The target is a peptidoglycan-binding protein from an unclassified Streptomyces.

Target sequence: MNARKRIALAATTAALGAGIAVGPAVSSFAASTQDATAHAVGVTQAPSSQDTWTCGYYSGHKTLKYGSRGNAVKEAQCLLKYHWKTPKGKRLSVDGKYGPGTTAAVREFQRRVNHNQHAHISVDGVVGPATWKWLRY

Starting nanobody, numbered sequentially along the chain: QVQLQESGGGLVQAGGSLRLSCAASGFTISDYPMGWYRQAPGKEREFVAAIYDEDVTMYADSVKGRFTISRDNAKNTVYLQMNSLKPEDTAVYYCAARSRSIDSIKQYWGQGTQVTVSS

Predicted structure:
């Protein structure tokens, strides 16, 4: 289990009640004003599978590049357009056709994630495993 | 101070329905992607549903056709209607909001509400 359980368990000192339940025994997941503490600073590590968002077109990690087509391309386009809403991303059509516009939007996303989150991913307009993890974060 | 408060969980028989609510304060839900996640004992938290601007909705495959996410912007509240519940839907359900700015990625979580589906 990753940070969310650890936060609750590490805060074992438990927090204040907050409609928390654990497993079949309804017990307080007491830690928590944590939703108020959205400043868990220093989140420089790659997103985990527990923090993924999706558009529901595709759940895999195939490599996408100029010329790619299909549902995986729709997924990347949709995440850029609706989830991230980056300047170039919000202008995309979710058409499943990885053309110049999609390539530019992916490169823009990669630059912005590197700059703002210190991700150190390639800025190549190609959706590889690292770019998929950030798109879905 | 951003808060997300879930309610509506409980014990229900298989095949039954529940409606979860997530009341938000400290921000306007129409400006943010909103979602539901769940975590069963001993398992990793998993995505359930999301709603974006313009009411674009997304679902995990395991819940498609049974669950519906919606929102009421006037009440600043997101809902998860859960129908045809199965024992494997038993989990703590968390409401989530995420800032859409790469400049300041922040993810907000509610404290969770228990859903228990008995067979």
């Amino acid at each position: 289990m990753n940070a969310r359980k650890r936060i609750a368990l590490a805060a074992t000192t438990a927090a204040l009640g907050a409609g928390i339940a654990v497993g079949p025994a309804v017990s307080s997941f007491a830690a928590s004003t944590q939703d108020a503490t959205a400043h868990a600073v220093g989140v420089t590590q790659a997103p985990s599978s527990q923090d993924t968002w999706t558009c529901g077109y595709y759940s895999g990690h195939k490599t996408l590049k100029y010329g790619s087509r299909g549902n995986a391309v729709k997924e990347a386009q949709c995440l850029l357009k609706y989830h991230w809403k980056t300047p170039k991303g919000k202008r995309l059509s979710v058409d499943g056709k990885y053309g110049p516009g999609t390539t530019a939007a992916v490169r823009e996303f990669q630059r912005r994630v590197n700059h703002n989150q210190h991700a150190h991913i390639s800025v190549d307009g190609v959706v590889g495993p690292a770019t998929w993890k950030w798109l879905r974060y | 101070q951003v808060q997300l408060q879930e309610s509506g969980g409980g014990l229900v028989q298989a095949g039954g329905s529940l409606r979860l609510s997530c009341a938000a304060s400290g921000f306007t839900i129409s400006d943010y992607p909103m979602g539901w996640y769940r975590q069963a004992p001993g398992k990793e938290r998993e995505f359930v549903a999301a709603i974006y601007d313009e009411d674009v909705t997304m679902y995990a495959d395991s819940v498609k056709g049974r669950f519906t996410i919606s929102r009421d912007n006037a009440k600043n509240t997101v809902y998860l209607q859960m129908n045809s519940l199965k024992p494997e839907d038993t989990a703590v359900y968390y409401c989530a909001a995420r800032s859409r700015s790469i400049d300041s990625i922040k993810q907000y979580w509610g404290q969770g509400t228990q859903v228990t589906v008995s067979s």

All structures and binding outcomes here are computed, not measured.

## Mutant 1: P33I, Y52Q, K106H

Against the target, the P33I, Y52Q, K106H mutant is predicted to perform worse than the starting design, which remains the baseline. In the baseline, binder P33 and Y52 both rest on target W53. Y52 also contacts target Y82 and H83 and hydrogen-bonds to the target's T54 backbone, while binder K106 has no steady partner. The mutant cannot be placed reliably, so the lost aromatic ring is only a plausible cause.

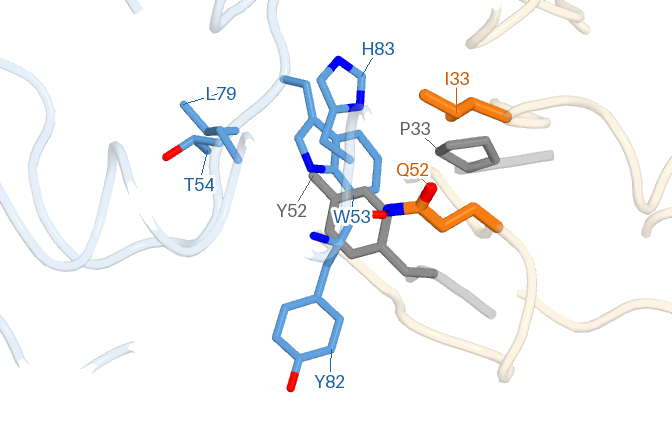
Binder Y52Q and P33I near target W53, T54, Y82 and H83, with old side chains gray, new ones orange and target residues blue. Only one of the repeated predictions is pictured each time, with dashes for its possible hydrogen bonds; the description keeps to bonds found in a majority of the models.

## Mutant 2: Y108F

With Y108F, predicted binding roughly matches the baseline. This CDR3 tyrosine only grazes target A38, and phenylalanine finds no lasting contact, suggesting that the hydroxyl matters little. The pose shifts and binder E44 leaves target Q50. The substitution is not kept.

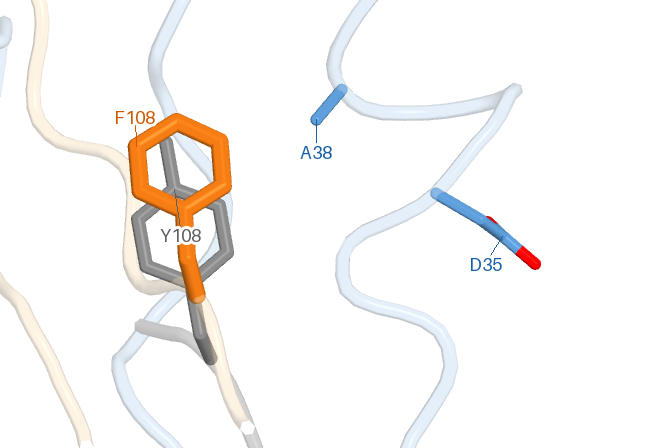
Binder Y108F with target D35 and A38.

## Mutant 3: P33N, S104D

The binder receives P33N and S104D, and the predicted outcome is a large improvement. In CDR1, N33 keeps the contact with target W53 and adds hydrogen bonds to the backbone and side chain of target H83, which proline cannot offer. Binder S104 merely brushes target Q117, and D104 has no steady partner. The contacts point to N33, although the pose shifts and neither substitution is tested alone. Both enter the baseline.

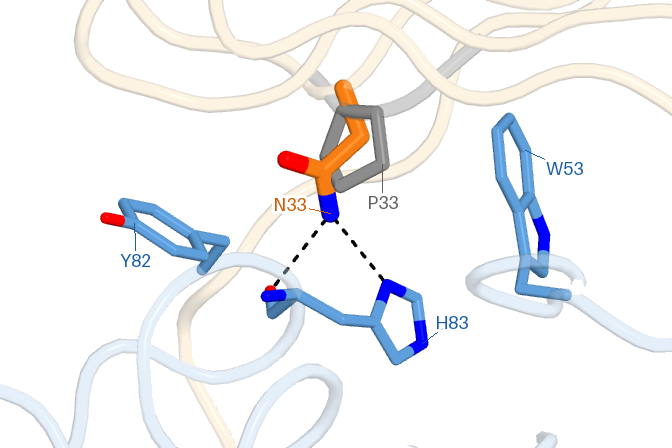
Binder P33N with target W53, Y82 and H83.

## Mutant 4: N33P, R98K, R100W

The N33P, R98K, R100W mutant is predicted to perform far worse than the baseline. Proline gives up the hydrogen bonds to target H83. In CDR3, K98 loses arginine's contact with target W84 and its hydrogen bond to the target's Y137 backbone, while binder W100 settles against target K85. Losses at either 33 or 98 could explain the decline, and the baseline stands.

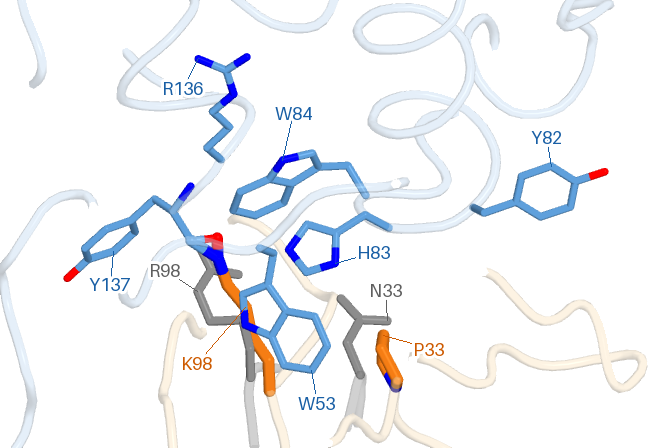
Binder R98K and N33P with target W53, H83, W84 and Y137.

## Mutant 5: N33P, D53E, R100Y

The set N33P, D53E and R100Y underperforms the baseline by a wide predicted margin and is dropped. Binder E53 preserves the salt bridge to target K85 and reaches target Y82, and binder Y100 also leans on K85. Proline again removes the bonds to target H83. That loss is a likely cause, though this mutant and the previous one also share an aromatic residue at 100.

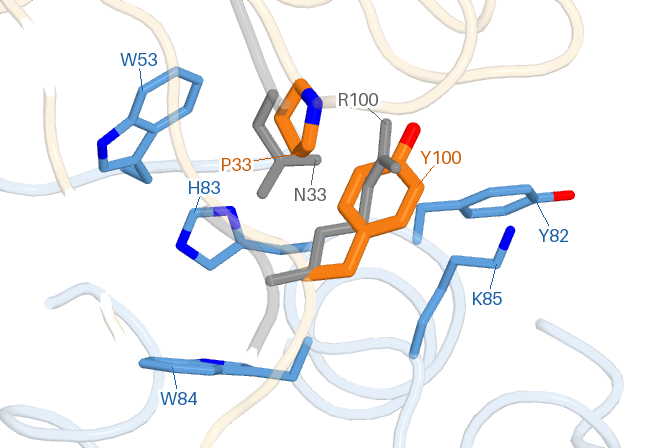
Binder R100Y and N33P with target W53, H83, W84 and K85.

## Mutant 6: I105M

I105M is made in CDR3, and predicted binding declines. Methionine keeps isoleucine's contacts with target W84, Q117 and Y137 and extends to target W134. The pose shifts, and binder Q111 leaves target T44. These contacts do not clearly explain the decline, and the baseline is unchanged.

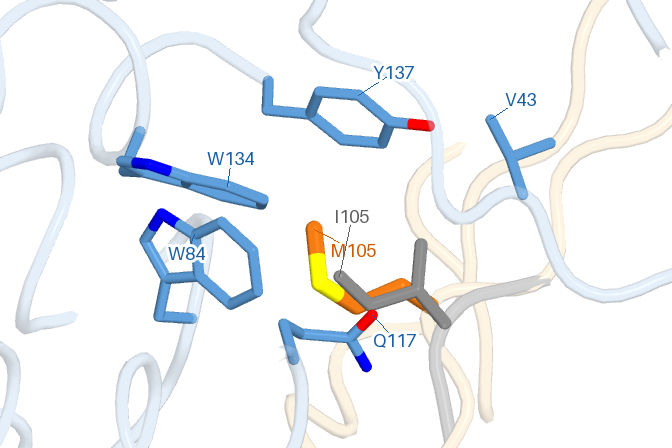
Binder I105M with target W84, Q117, W134 and Y137, the old binder overlaid on the new pose.

## Mutant 7: N33Y, A50K

Against the target, the N33Y, A50K mutant is predicted to fare far worse than the baseline. Binder Y33 still bonds to the backbone of target H83, but no longer to its side chain. Binder K50 forms a salt bridge with target D51, while binder R45 loses its own and binder Y52 loses its bond to target T54. Both larger side chains sit against target W53, so crowding may drive the accompanying shift in pose. Neither is kept.

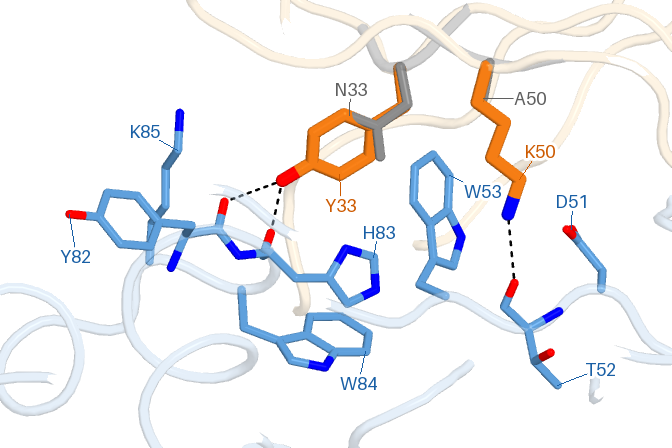
Binder N33Y and A50K with target D51, W53 and H83, the old binder overlaid on the new pose.

## Mutant 8: N33R

N33R alone falls far below the baseline in predicted binding. No reliable pose emerges, so its contacts are unknown. A long, charged side chain probably fits poorly where the compact amide lies against target W53 and bonds to target H83. N33 stays.

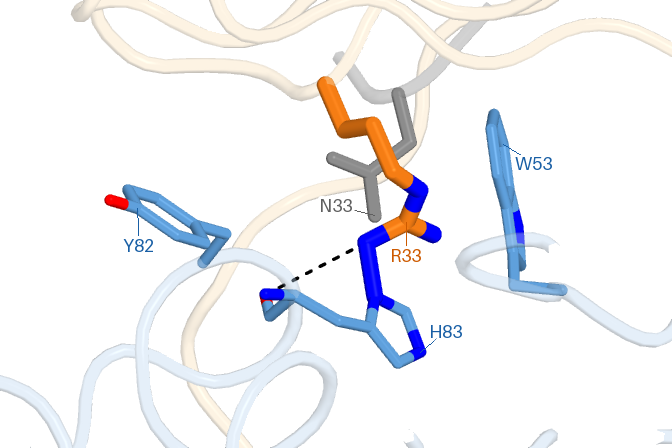
Binder N33R with target W53, Y82 and H83.

## Mutant 9: R100Y, K106V

The binder takes R100Y and K106V, and the predicted result is a decline. Position 100 trades light contact with target Y82, H83 and W84 for packing against target K85, while 106 has no steady contact before or after. The pose shifts, separating binder E44 and Q111 from the target. Tyrosine is the likelier cause because it sits at the interface, but it is not isolated. Both substitutions are dropped.

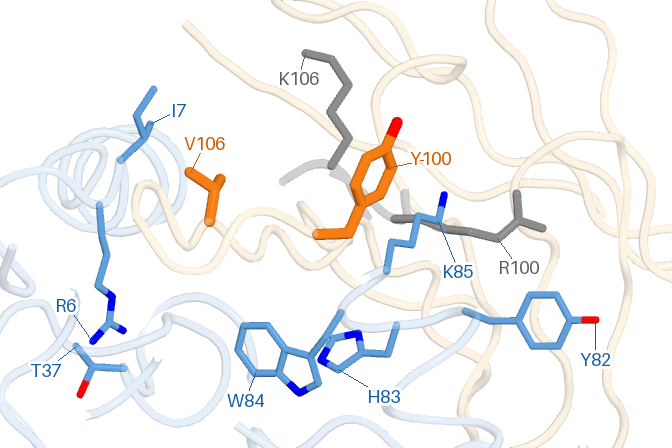
Binder R100Y and K106V with target residues including Y82, H83, W84 and K85.

## Mutant 10: Y108W

The Y108W mutant is predicted to perform on par with the baseline and is not kept. Neither ring holds a steady contact with the target. Together with Y108F, this suggests that the choice of aromatic residue here matters little.

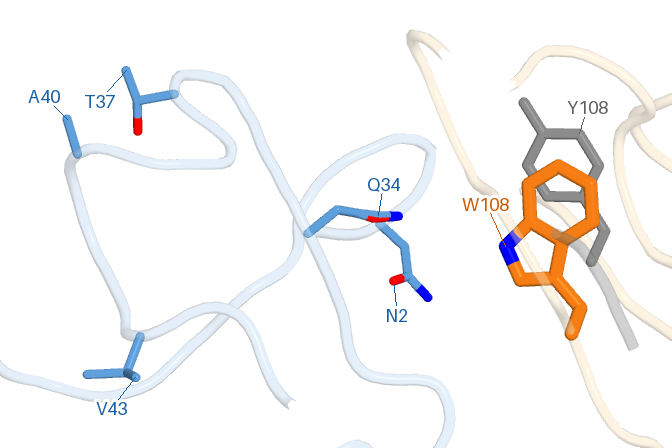
Binder Y108W with target Q34, T37, A40 and V43.

## Mutant 11: D53W

D53W, in the binder's CDR2, outperforms the baseline in the prediction and is carried forward. The salt bridge to target K85 gives way to packing against target Y82. As the pose shifts, binder R100 gains hydrogen bonds to the target backbone at K81, Y82 and W84. The benefit may come from the ring contact, the repositioned arginine or both.

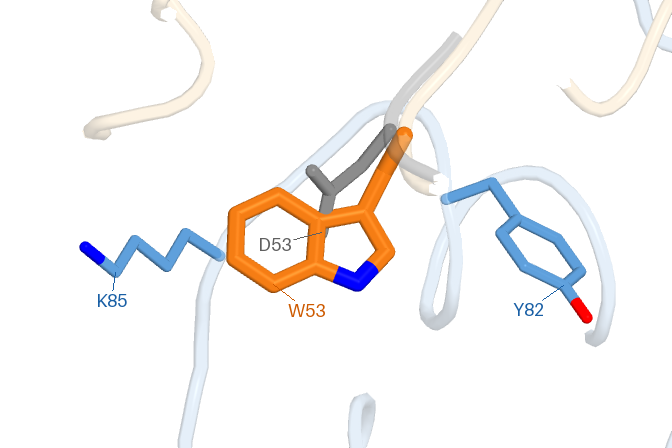
Binder D53W with target Y82 and K85.

## Mutant 12: M58S

M58S is introduced in CDR2, and predicted binding improves. Serine retains the contact with target C55 and adds a hydrogen bond to the target's T54 backbone, so a small hydroxyl appears to suit this stretch of main chain. The shifted pose also brings binder E54 against target Y82 and binder Q107 against target W53. S58 joins the baseline.

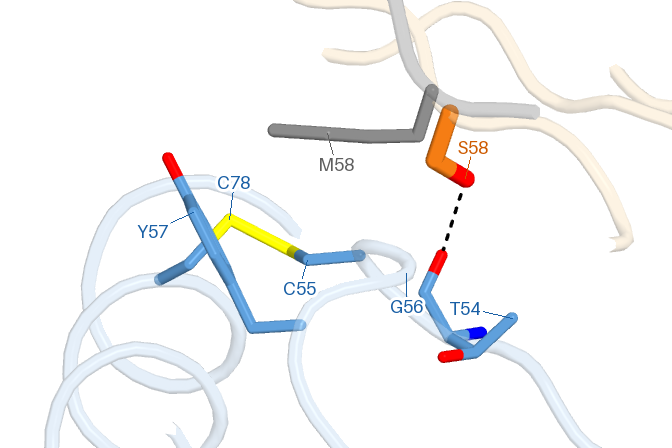
Binder M58S with target T54, C55, G56 and Y57.

## Mutant 13: S101D

Against the target, the S101D mutant is predicted to perform about as well as the baseline. Either side chain only skims target W84, and the added charge finds no partner. S101 stays.

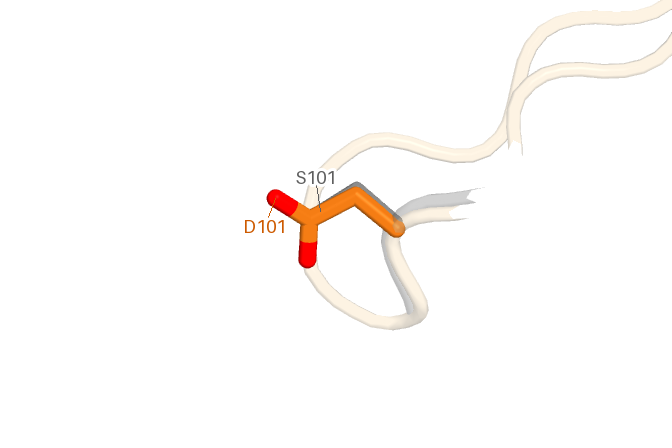
Binder S101D, the old binder overlaid on the new pose, with no target residue near enough to draw.

## Mutant 14: I105M

I105M, applied to the current baseline, roughly matches it in predicted binding and is not adopted. Methionine again adds target W134 to its contacts. Binder D103 gains hydrogen bonds to target N116 and Q117, while binder Q107 stops packing against target W53. The contrast with mutant 6 suggests that the effect depends on the rest of the binder.

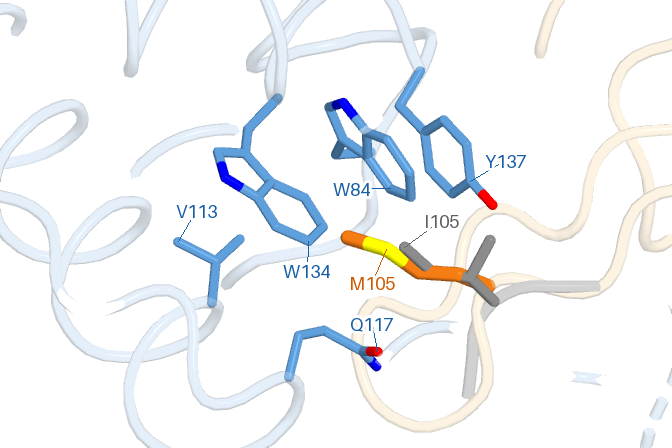
Binder I105M with target W84, V113, Q117, W134 and Y137, the old binder overlaid on the new pose.

## Mutant 15: M34A, W53E

The binder receives M34A and W53E, with essentially no change in predicted binding. Position 34 hardly reaches target W53 in either form. Binder E53 exchanges the contact with target Y82 for a salt bridge to target K85, and binder D103 gains one to target R112. These gains may offset the lost ring contact. The baseline stands.

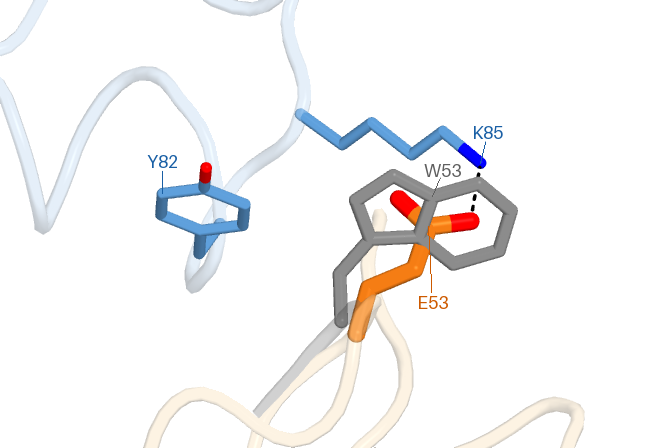
Binder W53E with target Y82 and K85, the old binder overlaid on the new pose.

## Mutant 16: Y52F, W53D, I105M

The Y52F, W53D, I105M mutant is predicted to perform better than the baseline and replaces it. Binder F52 loses the hydrogen bond to the target's T54 backbone but still contacts target W53, T54, C55, Y82 and H83, suggesting that the ring matters more than the hydroxyl. Binder D53 stays against target Y82 and adds a bond between their backbones, and binder M105 reaches target W134. In the shifted pose, binder N33 and R98 gain packing against target H83 and W84, respectively. No single substitution can be credited.

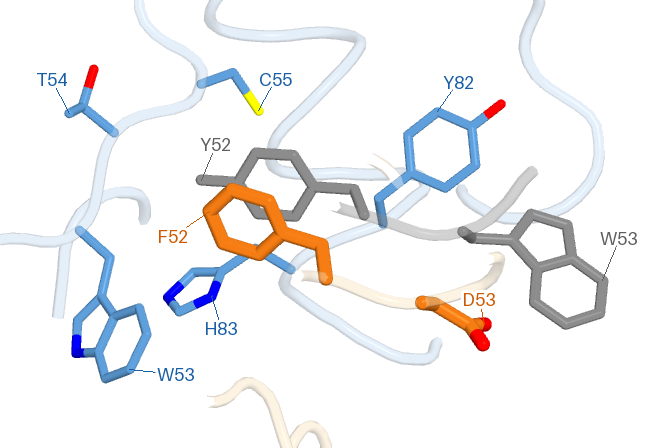
Binder Y52F and W53D with target W53, T54, C55, Y82 and H83.

## Mutant 17: G35I

G35I, in CDR1, underperforms the baseline in the prediction and is dropped. Glycine scarcely meets target W53, whereas isoleucine presses against it. The pose shifts: binder A96 leaves that ring, binder N33 loses packing against target H83, and binder D53 swaps its backbone bond to target Y82 for a salt bridge to target K85. Glycine probably leaves room that the target's tryptophan needs.

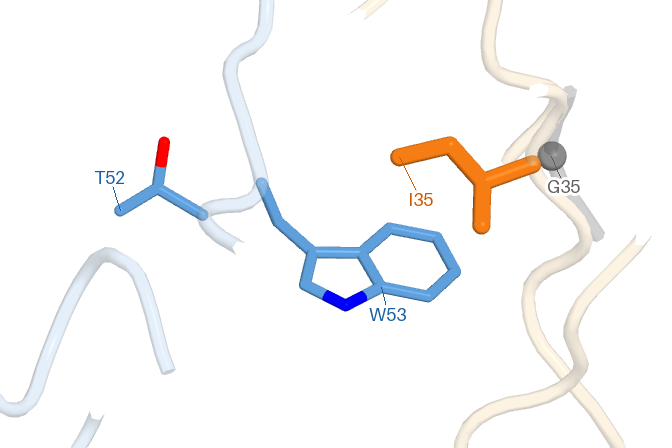
Binder G35I with target T52 and W53, the old binder overlaid on the new pose.

## Mutant 18: N33Q, F52W, R98W

N33Q, F52W and R98W are made together, and predicted binding declines sharply. In the baseline, all three binder positions contact target W53 and H83. Enlarging them at once may overfill this region, but the mutant has no dependable pose to confirm that. None is kept.

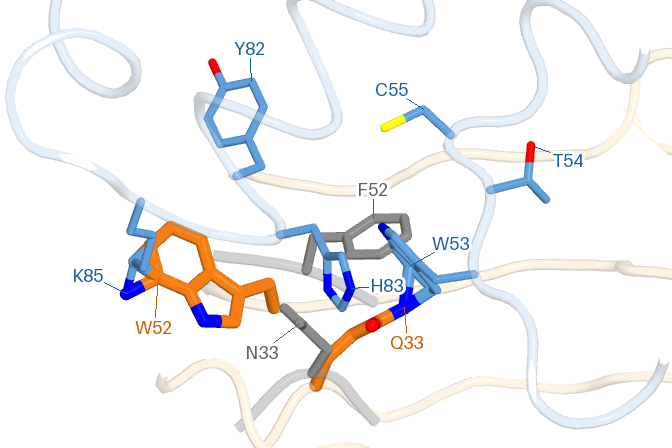
Binder F52W and N33Q with target W53, T54, Y82 and H83.

## What the predictions favor

The best design is mutant 16, with a confidently modelled interface and far better predicted binding than the start. It carries P33N, Y52F, M58S, S104D and I105M, with position 53 back at aspartate.

Final sequence: QVQLQESGGGLVQAGGSLRLSCAASGFTISDYNMGWYRQAPGKEREFVAAIFDEDVTSYADSVKGRFTISRDNAKNTVYLQMNSLKPEDTAVYYCAARSRSIDDMKQYWGQGTQVTVSS

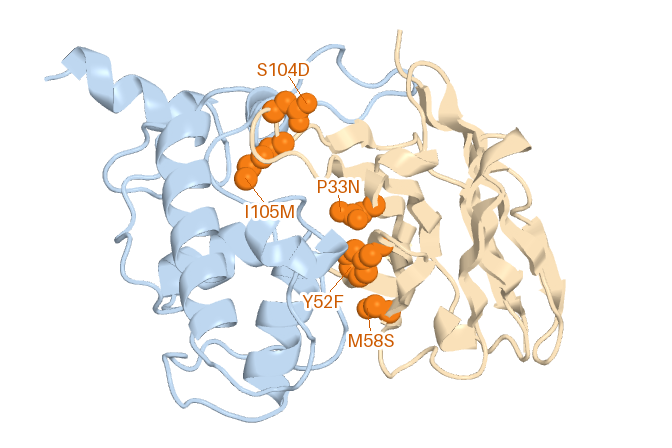
The final complex, with the target pale blue, the binder pale orange and side chains that differ from the start as orange spheres.

The predictions favor a close fit around target W53 and H83. On the binder, that means a compact hydrogen-bonding amide at 33, a phenyl ring at 52, and arginine at 98, which also bonds to the target's Y137 backbone. Small residues appear to suit binder positions 35 and 50, and serine at 58 engages the target's T54 backbone.

CDR3 covers a second, largely hydrophobic patch. Binder I102, never varied, contacts target W84, F109, R112 and V113, while isoleucine or methionine at binder 105 lies against target W84 and Y137. Binder position 53 accepts an acid or tryptophan depending on its surroundings, and the substitutions tried at 101 and 108 make little difference.

The predictions argue against arginine at binder 33 and isoleucine at 35. On the weaker evidence of combined substitutions, they also disfavor other replacements of N33, lysine at 50, glutamine or tryptophan at 52, loss of R98 and aromatic residues at 100. Above all, they favor leaving room around target W53, where an added contact can come at the cost of the surrounding fit.